# Notebook: an antibody Fv against a basic, helical face

The target is the DUF3173 domain-containing protein from Bacillota. The face in question poses a mixed chemical problem: it is crowded with lysines and arginines, yet between them lies a small greasy patch with a tyrosine in it. A binder has to answer the positive charge and cover the patch at the same time. Every structure and outcome below was computed, none measured, so whether any of these designs binds in reality is unknown.

Target sequence: MNKTISKKELQDMGFLPYQAVDIIRQAKYYMVRQGYPYYNNKRLGRVPCHAVENIIGVDVSLEEGDTNGKD

Starting design, heavy chain (HC) and light chain (LC): VH: DVQLQESGPSLVKPSQTLSLTCSVTGDFDEDELWSWIRKFPGNRLEYMGFVDDDDDTEYNPSLKSRISITRDTSKNQYYLDLNSVTTEDTATYYCANSQLDYWGQGTLVTVSA VL: DIVLTQSPATLSVTPGNSVSLSCRASQSISNYLHWYQQKSHESPRLLIKYATTRASGIPSRFSGSGSGTDFTLSINSVETEDFGMYFCQQDSSDPPTFGGGTKLEIK

Modelled complex:
Amino acid sequence: MNKTISKKELQDMGFLPYQAVDIIRQAKYYMVRQGYPYYNNKRLGRVPCHAVENIIGVDVSLEEGDTNGKD
Amino acid sequence: DVQLQESGPSLVKPSQTLSLTCSVTGDFDEDELWSWIRKFPGNRLEYMGFVDDDDDTEYNPSLKSRISITRDTSKNQYYLDLNSVTTEDTATYYCANSQLDYWGQGTLVTVSA
Amino acid sequence: DIVLTQSPATLSVTPGNSVSLSCRASQSISNYLHWYQQKSHESPRLLIKYATTRASGIPSRFSGSGSGTDFTLSINSVETEDFGMYFCQQDSSDPPTFGGGTKLEIK
């Protein structure tokens, strides 16, 4: 699903492992602050791409409309 | 909060394998990375490597031929093996999470004949 | 490997005065520079992440600045609990590396 992203997909984009983990952690915190307590969950490894974009300032969805690895 | 505790021998002979355990408790993210860091006499810190929740590892190239980091998820334990040690491996060894914001108390390992 | 050079090696200060600690990187690390405090017989404690952001629970007298190659940790009005070692650490390039440390001691 290209609306969410995990640390492994961030690593595939060129982020270092510890950077990717931190981005996911920050994105969860961002979503909780936006009113979505679902993301206050240590077992979640996927976050909305728009939350990550809010953290790092770049589009992180796989290519716009990219479904090659997901469909 | 996360608590980490290192355990293992405090004295290892040259040429042997240094083996340490990190026990992790508390409320931590399941996709976390677990790292080992060591502090030499004289306050020099060295990042050694990590293991993640998929058993992927990355090691400091200076140690790559000698280091192994593994885990047992049923026990929340993470293991450091450092082969063929010398007196230059004498250090305080720490485990930590990926952001290095939770650290164990450290364990001093002396390598001496 | 990226070398982080911390200066001074030792900094003597009277409580109440302000200090600045320097960390210089051998190549640009953008803002991927983090600061730690380590007191005697304790583990390192994260103070500042990404050059300028205080970690949770860190007093406002600690602040960080810089980007690229030159970074500064500032402690406004040093308190007695602040004495100890201070390390910078980068994770811009593998492997992560640490500076040699600055010892902050009572004058």
């Amino acid at each position: 699903m290209n609306k969410t992203i995990s640390k492994k997909e961030l690593q595939d984009m060129g982020f270092l492992p510890y950077q990717a983990v931190d981005i996911i952690r920050q994105a969860k915190y961002y979503m909780v602050r936006q009113g979505y307590p679902y993301y206050n969950n240590k077992r979640l490894g996927r976050v909305p791409c728009h939350a990550v974009e809010n953290i790092i300032g770049v589009d992180v969805s796989l290519e716009e409309g990219d479904t090659n690895g997901k469909d | 909060d996360v608590q980490l505790q290192e355990s293992g021998p405090s004295l290892v002979k040259p040429s042997q394998t240094l083996s340490l355990t990190c026990s992790v408790t508390g409320d931590f993210d399941e996709d976390e990375l677990w790292s080992w860091i060591r502090k030499f006499p004289g306050n020099r810190l060295e990042y050694m490597g990590f293991v993640d929740d998929d058993d992927d590892t990355e090691y400091n190239p200076s140690l790559k031929s000698r280091i192994s980091i593994t885990r047992d998820t049923s026990k929340n334990q993470y293991y450091l093996d450092l082969n063929s040690v010398t007196t230059e491996d004498t250090a305080t060894y720490y485990c930590a999470n990926s952001q290095l914001d939770y650290w164990g108390q450290g364990t001093l390992v002396t390598v001496s004949a | 490997d990226i070398v982080l050079t911390q200066s001074p090696a030792t900094l003597s200060v009277t409580p109440g005065n302000s200090v600045s600690l320097s960390c210089r990187a051998s190549q640009s690390i953008s803002n991927y520079l983090h600061w730690y405090q380590q007191k005697s017989h304790e583990s390192p404690r994260l103070l500042i992440k990404y050059a300028t952001t205080r970690a949770s629970g860190i007093p406002s007298r600690f602040s960080g600045s810089g980007s690229g190659t030159d970074f500064t940790l500032s402690i406004n009005s040093v308190e007695t609990e602040d004495f100890g070692m201070y390390f910078c650490q980068q994770d811009s390039s593998d492997p992560p590396t640490f500076g040699g440390g600055t010892k902050l001691e009572i004058k």

Residues are numbered sequentially along each chain as shown, not by an antibody numbering scheme.

On the target, K7, K8, R25, K28, K42 and R43 supply the charge, while P17, Y18 and V21 form the patch. The starting design met the charge with acids: HC D29 and D101 reached R25, HC E30 paired with R43, and HC D52, D53 and D56 bridged to K7 or K8. HC L33 and F50 sat on the patch. The light chain worked around L16, Y18, Q19 and D22. Each trial below was built on the best design so far and compared with it.

## The light-chain loop and the tip of CDR-H1

Trial 1 was the swap LC S92N, in CDR-L3. S92 sat at the margin of the interface, only grazing target L16 and Q19. By the model, the variant was about as likely to bind as its parent, so the starting design stayed the best so far. N92 made the same glancing contacts. One small polar residue had replaced another at a spot with little to gain or lose.

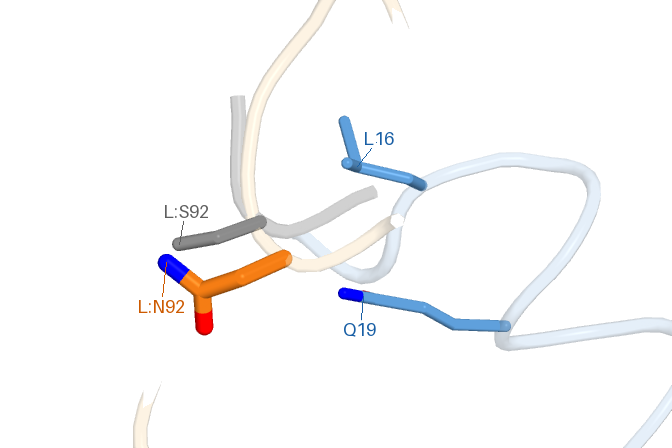
LC S92N beside target L16 and Q19, with the old side chain in gray, the new one in orange and the target in blue. In every panel, a dashed line is a polar contact in that particular model; the text counts only contacts that most of the models share.

Trial 2 joined two CDR-H1 swaps, HC D29Y + E30S. D29 formed salt bridges with target R25 and K28. E30 paired backbone to backbone with K42, and its side chain bridged to R43. The double swap outperformed its parent in silico and became the best design so far. Y29 now lay against R25 and K42. S30 kept the backbone pairing, and its side chain hydrogen-bonded to the backbone of R43. Nearby, HC D31 gained a salt bridge with R25 while HC D101 lost its own. Perhaps an aromatic ring suits these long basic side chains, but the trial cannot divide the credit between the two swaps.

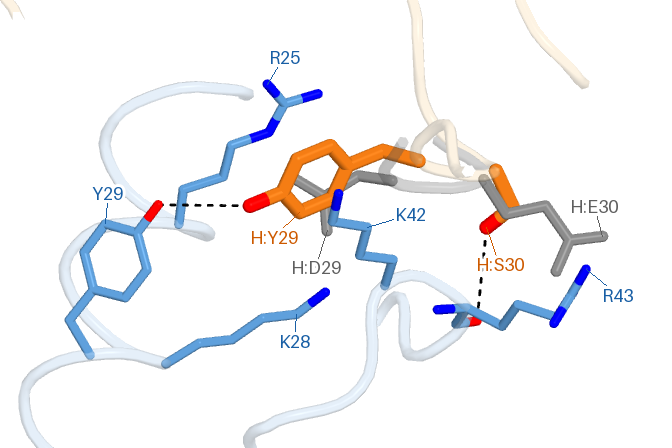
HC D29Y + E30S, with target R25, K28, Y29, K42 and R43.

Trial 3 was HC Y29L + D56Y. Y29 packed against target R25 and K42, and D56, in CDR-H2, held a salt bridge with K8. The pair was computed to be strongly unfavorable and was not kept. The model no longer settled on a reliable arrangement, so there were no new contacts to read. Leucine lacks the aromatic ring and tyrosine lacks the acid's charge; either loss could have contributed.

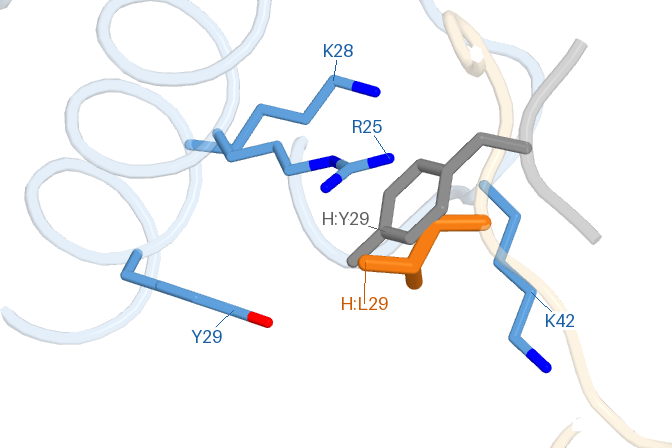
HC Y29L, with target R25, K28, Y29 and K42.

## The lysine pair and CDR-L3

Trial 4 was a single swap, HC D52I, in CDR-H2. D52 bridged to both K7 and K8 of the target. The variant was far less likely to bind, by the model, and the best design so far was unchanged. Again no dependable placement emerged. Isoleucine carries no charge to offer two neighboring lysines, which is the likely reason.

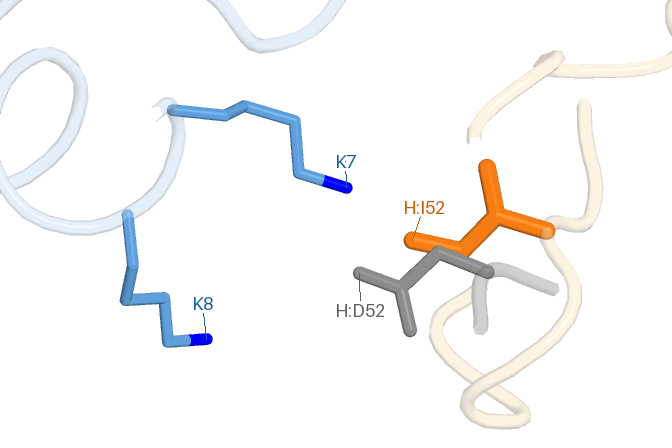
HC D52I, with target K7 and K8.

Trial 5 was LC D91G, in CDR-L3. In the best design so far, D91 touched the target through its backbone, which hydrogen-bonded to Q19. The glycine variant outperformed its parent in silico and was carried forward. G91 itself made only passing contact with L16, Y18 and Q19, and HC Y47 and F50 no longer packed on Y18. These contacts do not explain the gain.

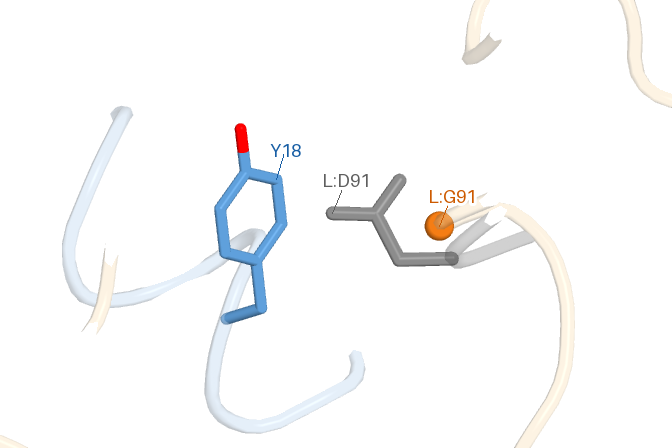
LC D91G, with target Y18.

Trial 6 paired HC D27N + D52E. D27, in CDR-H1, hydrogen-bonded to target K42 through its backbone, packed on it and formed a salt bridge with it. D52 bridged to K7 and K8. Together the swaps were computed to be unfavorable, so both aspartates stayed. N27 kept the backbone bond and the packing but, being neutral, lost the salt bridge. E52 still reached both lysines, while HC D54 lost its packing on K8. The missing charge at position 27 may have mattered, though the longer acid at 52 could also have played a part.

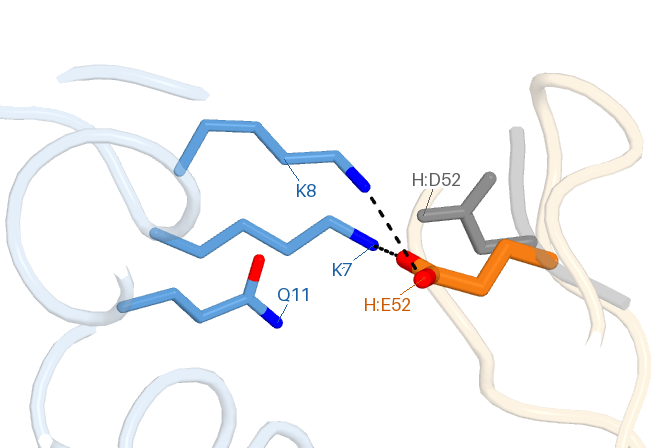
HC D52E, with target K7, K8 and Q11.

Trial 7 was LC P96R, at the end of CDR-L3. P96 had no steady contact with the target in the best design so far. With arginine there, the design was more likely to bind, by the model, and R96 was carried forward. The new side chain packed on target Y18, while HC S30 lost its side-chain bond to the backbone of R43. Arginine's long side chain, with its flat charged end, can lie well against an aromatic ring, a plausible source of the gain.

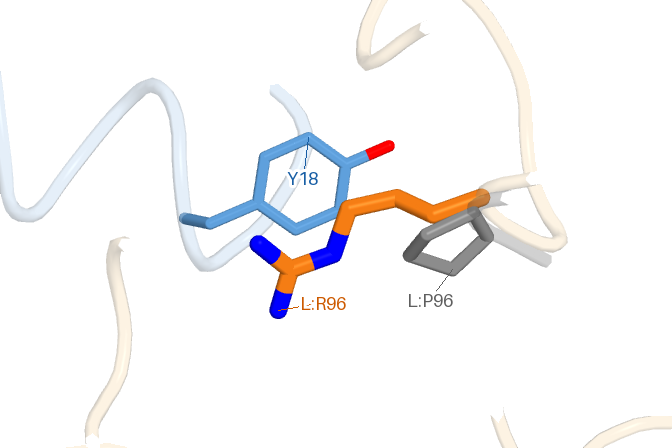
LC P96R, with target Y18.

## The proline contact and the heavy-chain loops

Trial 8 was HC F50K, in CDR-H2. F50 packed on target P17, at the edge of the greasy patch. The swap underperformed heavily in silico and was dropped. K50 merely skimmed P17, and HC D54 lost its packing on K8; a new hydrogen bond between HC Y29 and the target's own Y29 did not compensate. A charged lysine is probably a poor replacement for an aromatic ring against proline, and it adds positive charge to an already basic neighborhood.

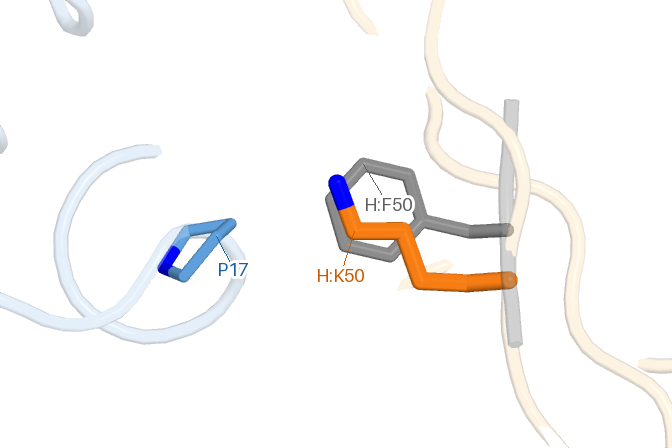
HC F50K, with target P17.

Trial 9 was HC Y29D + Q99L, the first swap restoring the starting residue. Y29 packed on target R25 and K42. Q99, in CDR-H3, used its side chain to hydrogen-bond to the backbone of Y18. The combination was less likely to bind, by the model, and Y29 and Q99 were retained. D29 recovered salt bridges with R25 and K28, and L99 packed on D22. Against that, the Y18 bond was gone, HC D27 lost its backbone bond and salt bridge to K42, and HC D31 lost its bridge to R25. Leucine's side chain cannot hydrogen-bond, which may be part of the cost, but the two swaps were not separated.

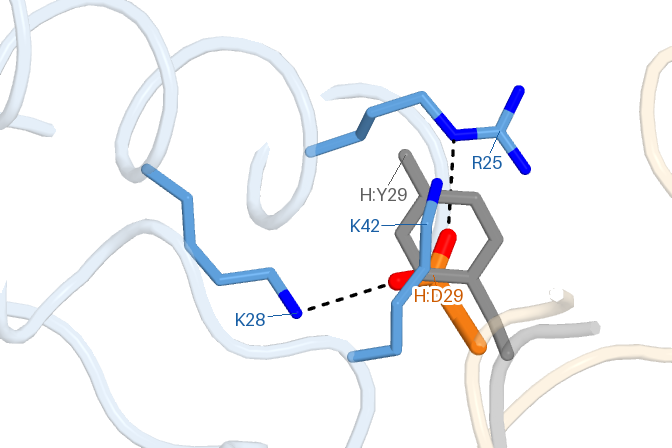
HC Y29D, with target R25, K28 and K42.

## Position 96 and its surroundings

Trial 10 was LC S92Y + R96F. S92 only grazed target L16 and Q19, while R96 packed on Y18. The pair was computed to be very unfavorable, and the best design so far stood. F96 still packed on Y18 and Y92 just grazed L16. Bonds around them disappeared, though: HC Q99 to the backbone of Y18, and the backbone of LC G91 to Q19. LC D94 also lost its packing on L16. Two bulky aromatics may have disturbed the loop, but which one mattered more is unresolved.

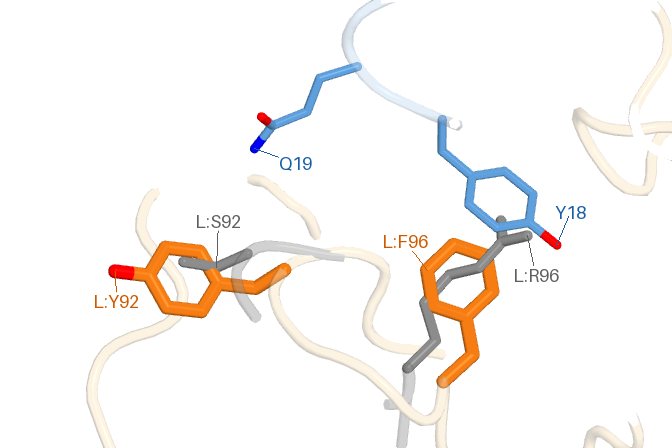
LC S92Y + R96F, with target Y18 and Q19.

Trial 11 was HC F28S, in CDR-H1. F28 came only marginally near target K42. The outcome was a draw in silico, and F28 was kept. S28 had the same faint contact. Since the larger aromatic side chain had been doing little at the interface, its removal presumably cost little.

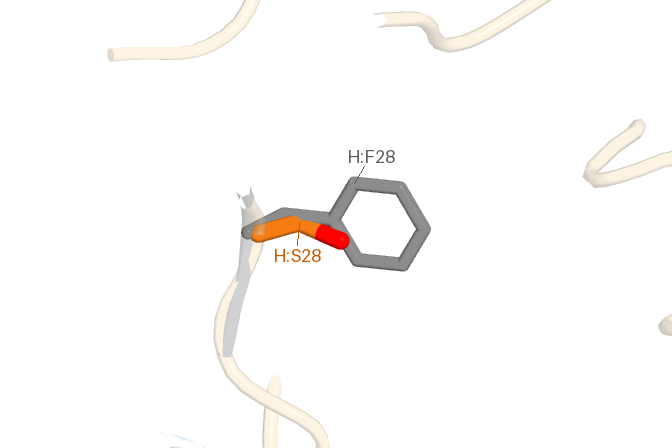
HC F28S, with no target residue close enough to be drawn.

Trial 12 was LC R96N on its own. R96 packed on target Y18. The variant underperformed by a wide margin in silico, and R96 stayed. N96 made slight contact with Y18, and its neighbor LC D94 lost both its packing on L16 and its hydrogen bond to Y18. Asparagine is shorter and uncharged, so it probably cannot cover the tyrosine as arginine does.

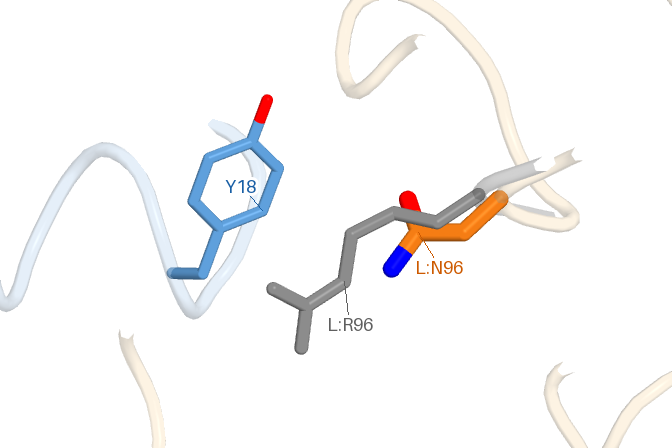
LC R96N, with target Y18.

Trial 13 was LC G91S + R96K. G91 hydrogen-bonded to target Q19 through its backbone, and R96 packed on Y18. By the model, this pair was far less likely to bind and was set aside. K96 kept both the positive charge and the packing on Y18. S91 packed on Y18 as well, but its backbone now bonded to Y18 instead of Q19, and LC D94 lost its bond to Y18. Contact with Y18 was therefore not enough by itself. The contacts do not show which swap did the harm.

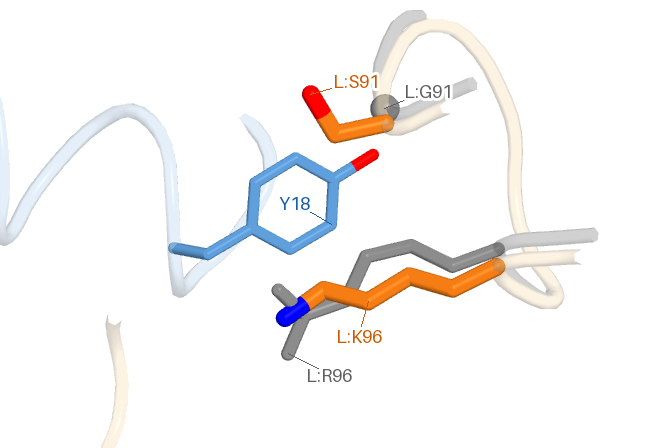
LC G91S + R96K, with target Y18.

## The CDR-H1 tip against the basic helix

Trial 14 was HC F28S + S30E, the second swap restoring the starting residue. F28 barely approached target K42. S30 paired with K42 backbone to backbone, bonded to its backbone through the side chain and packed on R43. The result was level with the parent in silico, so neither swap was adopted. E30 kept the pairing and the packing but lost the side-chain bond. The backbone of S28 now bonded to R43, and HC D27 formed a salt bridge with R43. Gains and losses may simply have offset each other.

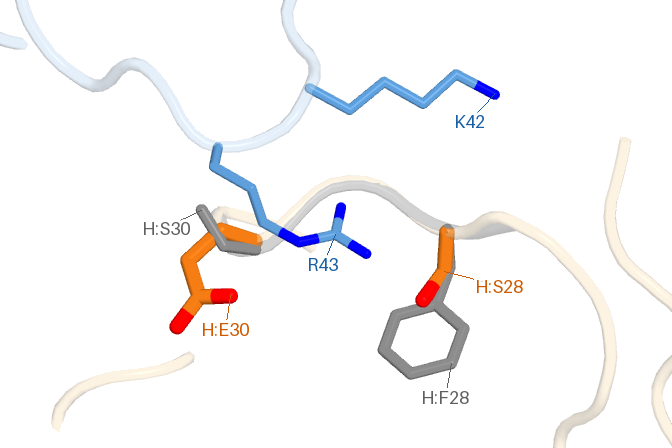
HC F28S + S30E, with target K42 and R43.

Trial 15 was HC D31F + LC D94S. D31 bonded to target K7 through its backbone, packed on K7 and held a salt bridge with R25. D94 packed on L16, and its side chain hydrogen-bonded to Y18. The pair was computed to be favorable and became the best design so far. F31 kept the backbone bond to K7 and spread over K7, V21, I24, R25, K28, L44 and G45. S94 kept the bond to Y18 but lost L16. HC D27 and E32 gave up salt bridges with K42 and R25. A large hydrophobic ring probably suits V21, I24 and L44 better than an acid does, though D94S was never tested apart.

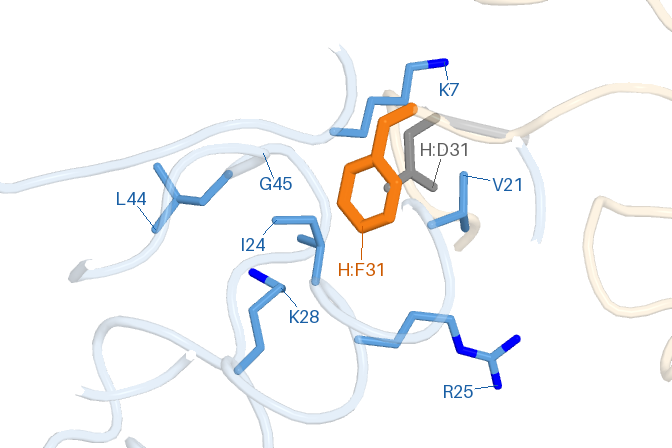
HC D31F, with target K7, V21, I24, R25, K28, L44 and G45.

The overall best is therefore the design from trial 15, which carries HC D29Y, E30S and D31F with LC D91G, D94S and P96R. It is predicted to be a far better binder than the starting design.

Final design: VH: DVQLQESGPSLVKPSQTLSLTCSVTGDFYSFELWSWIRKFPGNRLEYMGFVDDDDDTEYNPSLKSRISITRDTSKNQYYLDLNSVTTEDTATYYCANSQLDYWGQGTLVTVSA VL: DIVLTQSPATLSVTPGNSVSLSCRASQSISNYLHWYQQKSHESPRLLIKYATTRASGIPSRFSGSGSGTDFTLSINSVETEDFGMYFCQQGSSSPRTFGGGTKLEIK

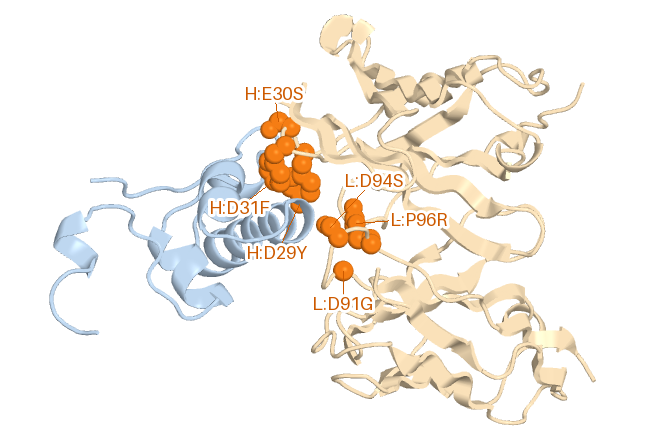
The whole final complex, with the target in pale blue, the binder in pale orange and the side chains that differ from the start as orange spheres.

## What this target wants from a binder

The predictions favor acids facing K7 and K8. HC D52 is the best supported: isoleucine there was very costly, and glutamate, tested only alongside D27N, brought no benefit. HC D53 and D56 also bridge to these lysines, but D53 was never varied and D56 only together with Y29L.

Acid is not the best answer everywhere on this basic face. At the CDR-H1 tip, the predictions favor aromatic rings: tyrosine at HC 29, against R25, K28 and K42, and phenylalanine at HC 31, across V21, I24 and L44. Both rest on paired swaps, so the preference is likely, not proven. HC 28 and 30 look tolerant.

On the greasy patch, HC 50 should stay aromatic and not become lysine. HC L33 also sits there, untested. HC Q99 bonds to the backbone of Y18 and seems worth keeping, although it was varied only with Y29D.

On the light chain, position 96 favors arginine against Y18. Proline was weaker and asparagine much weaker, while phenylalanine and lysine did poorly in pairs. Glycine at 91 was preferred to aspartate, for reasons the contacts leave open. At 92, a small polar residue suffices.

What to avoid, by these predictions, is losing the acid at HC 52, placing positive charge at HC 50, or shortening the side chain at LC 96.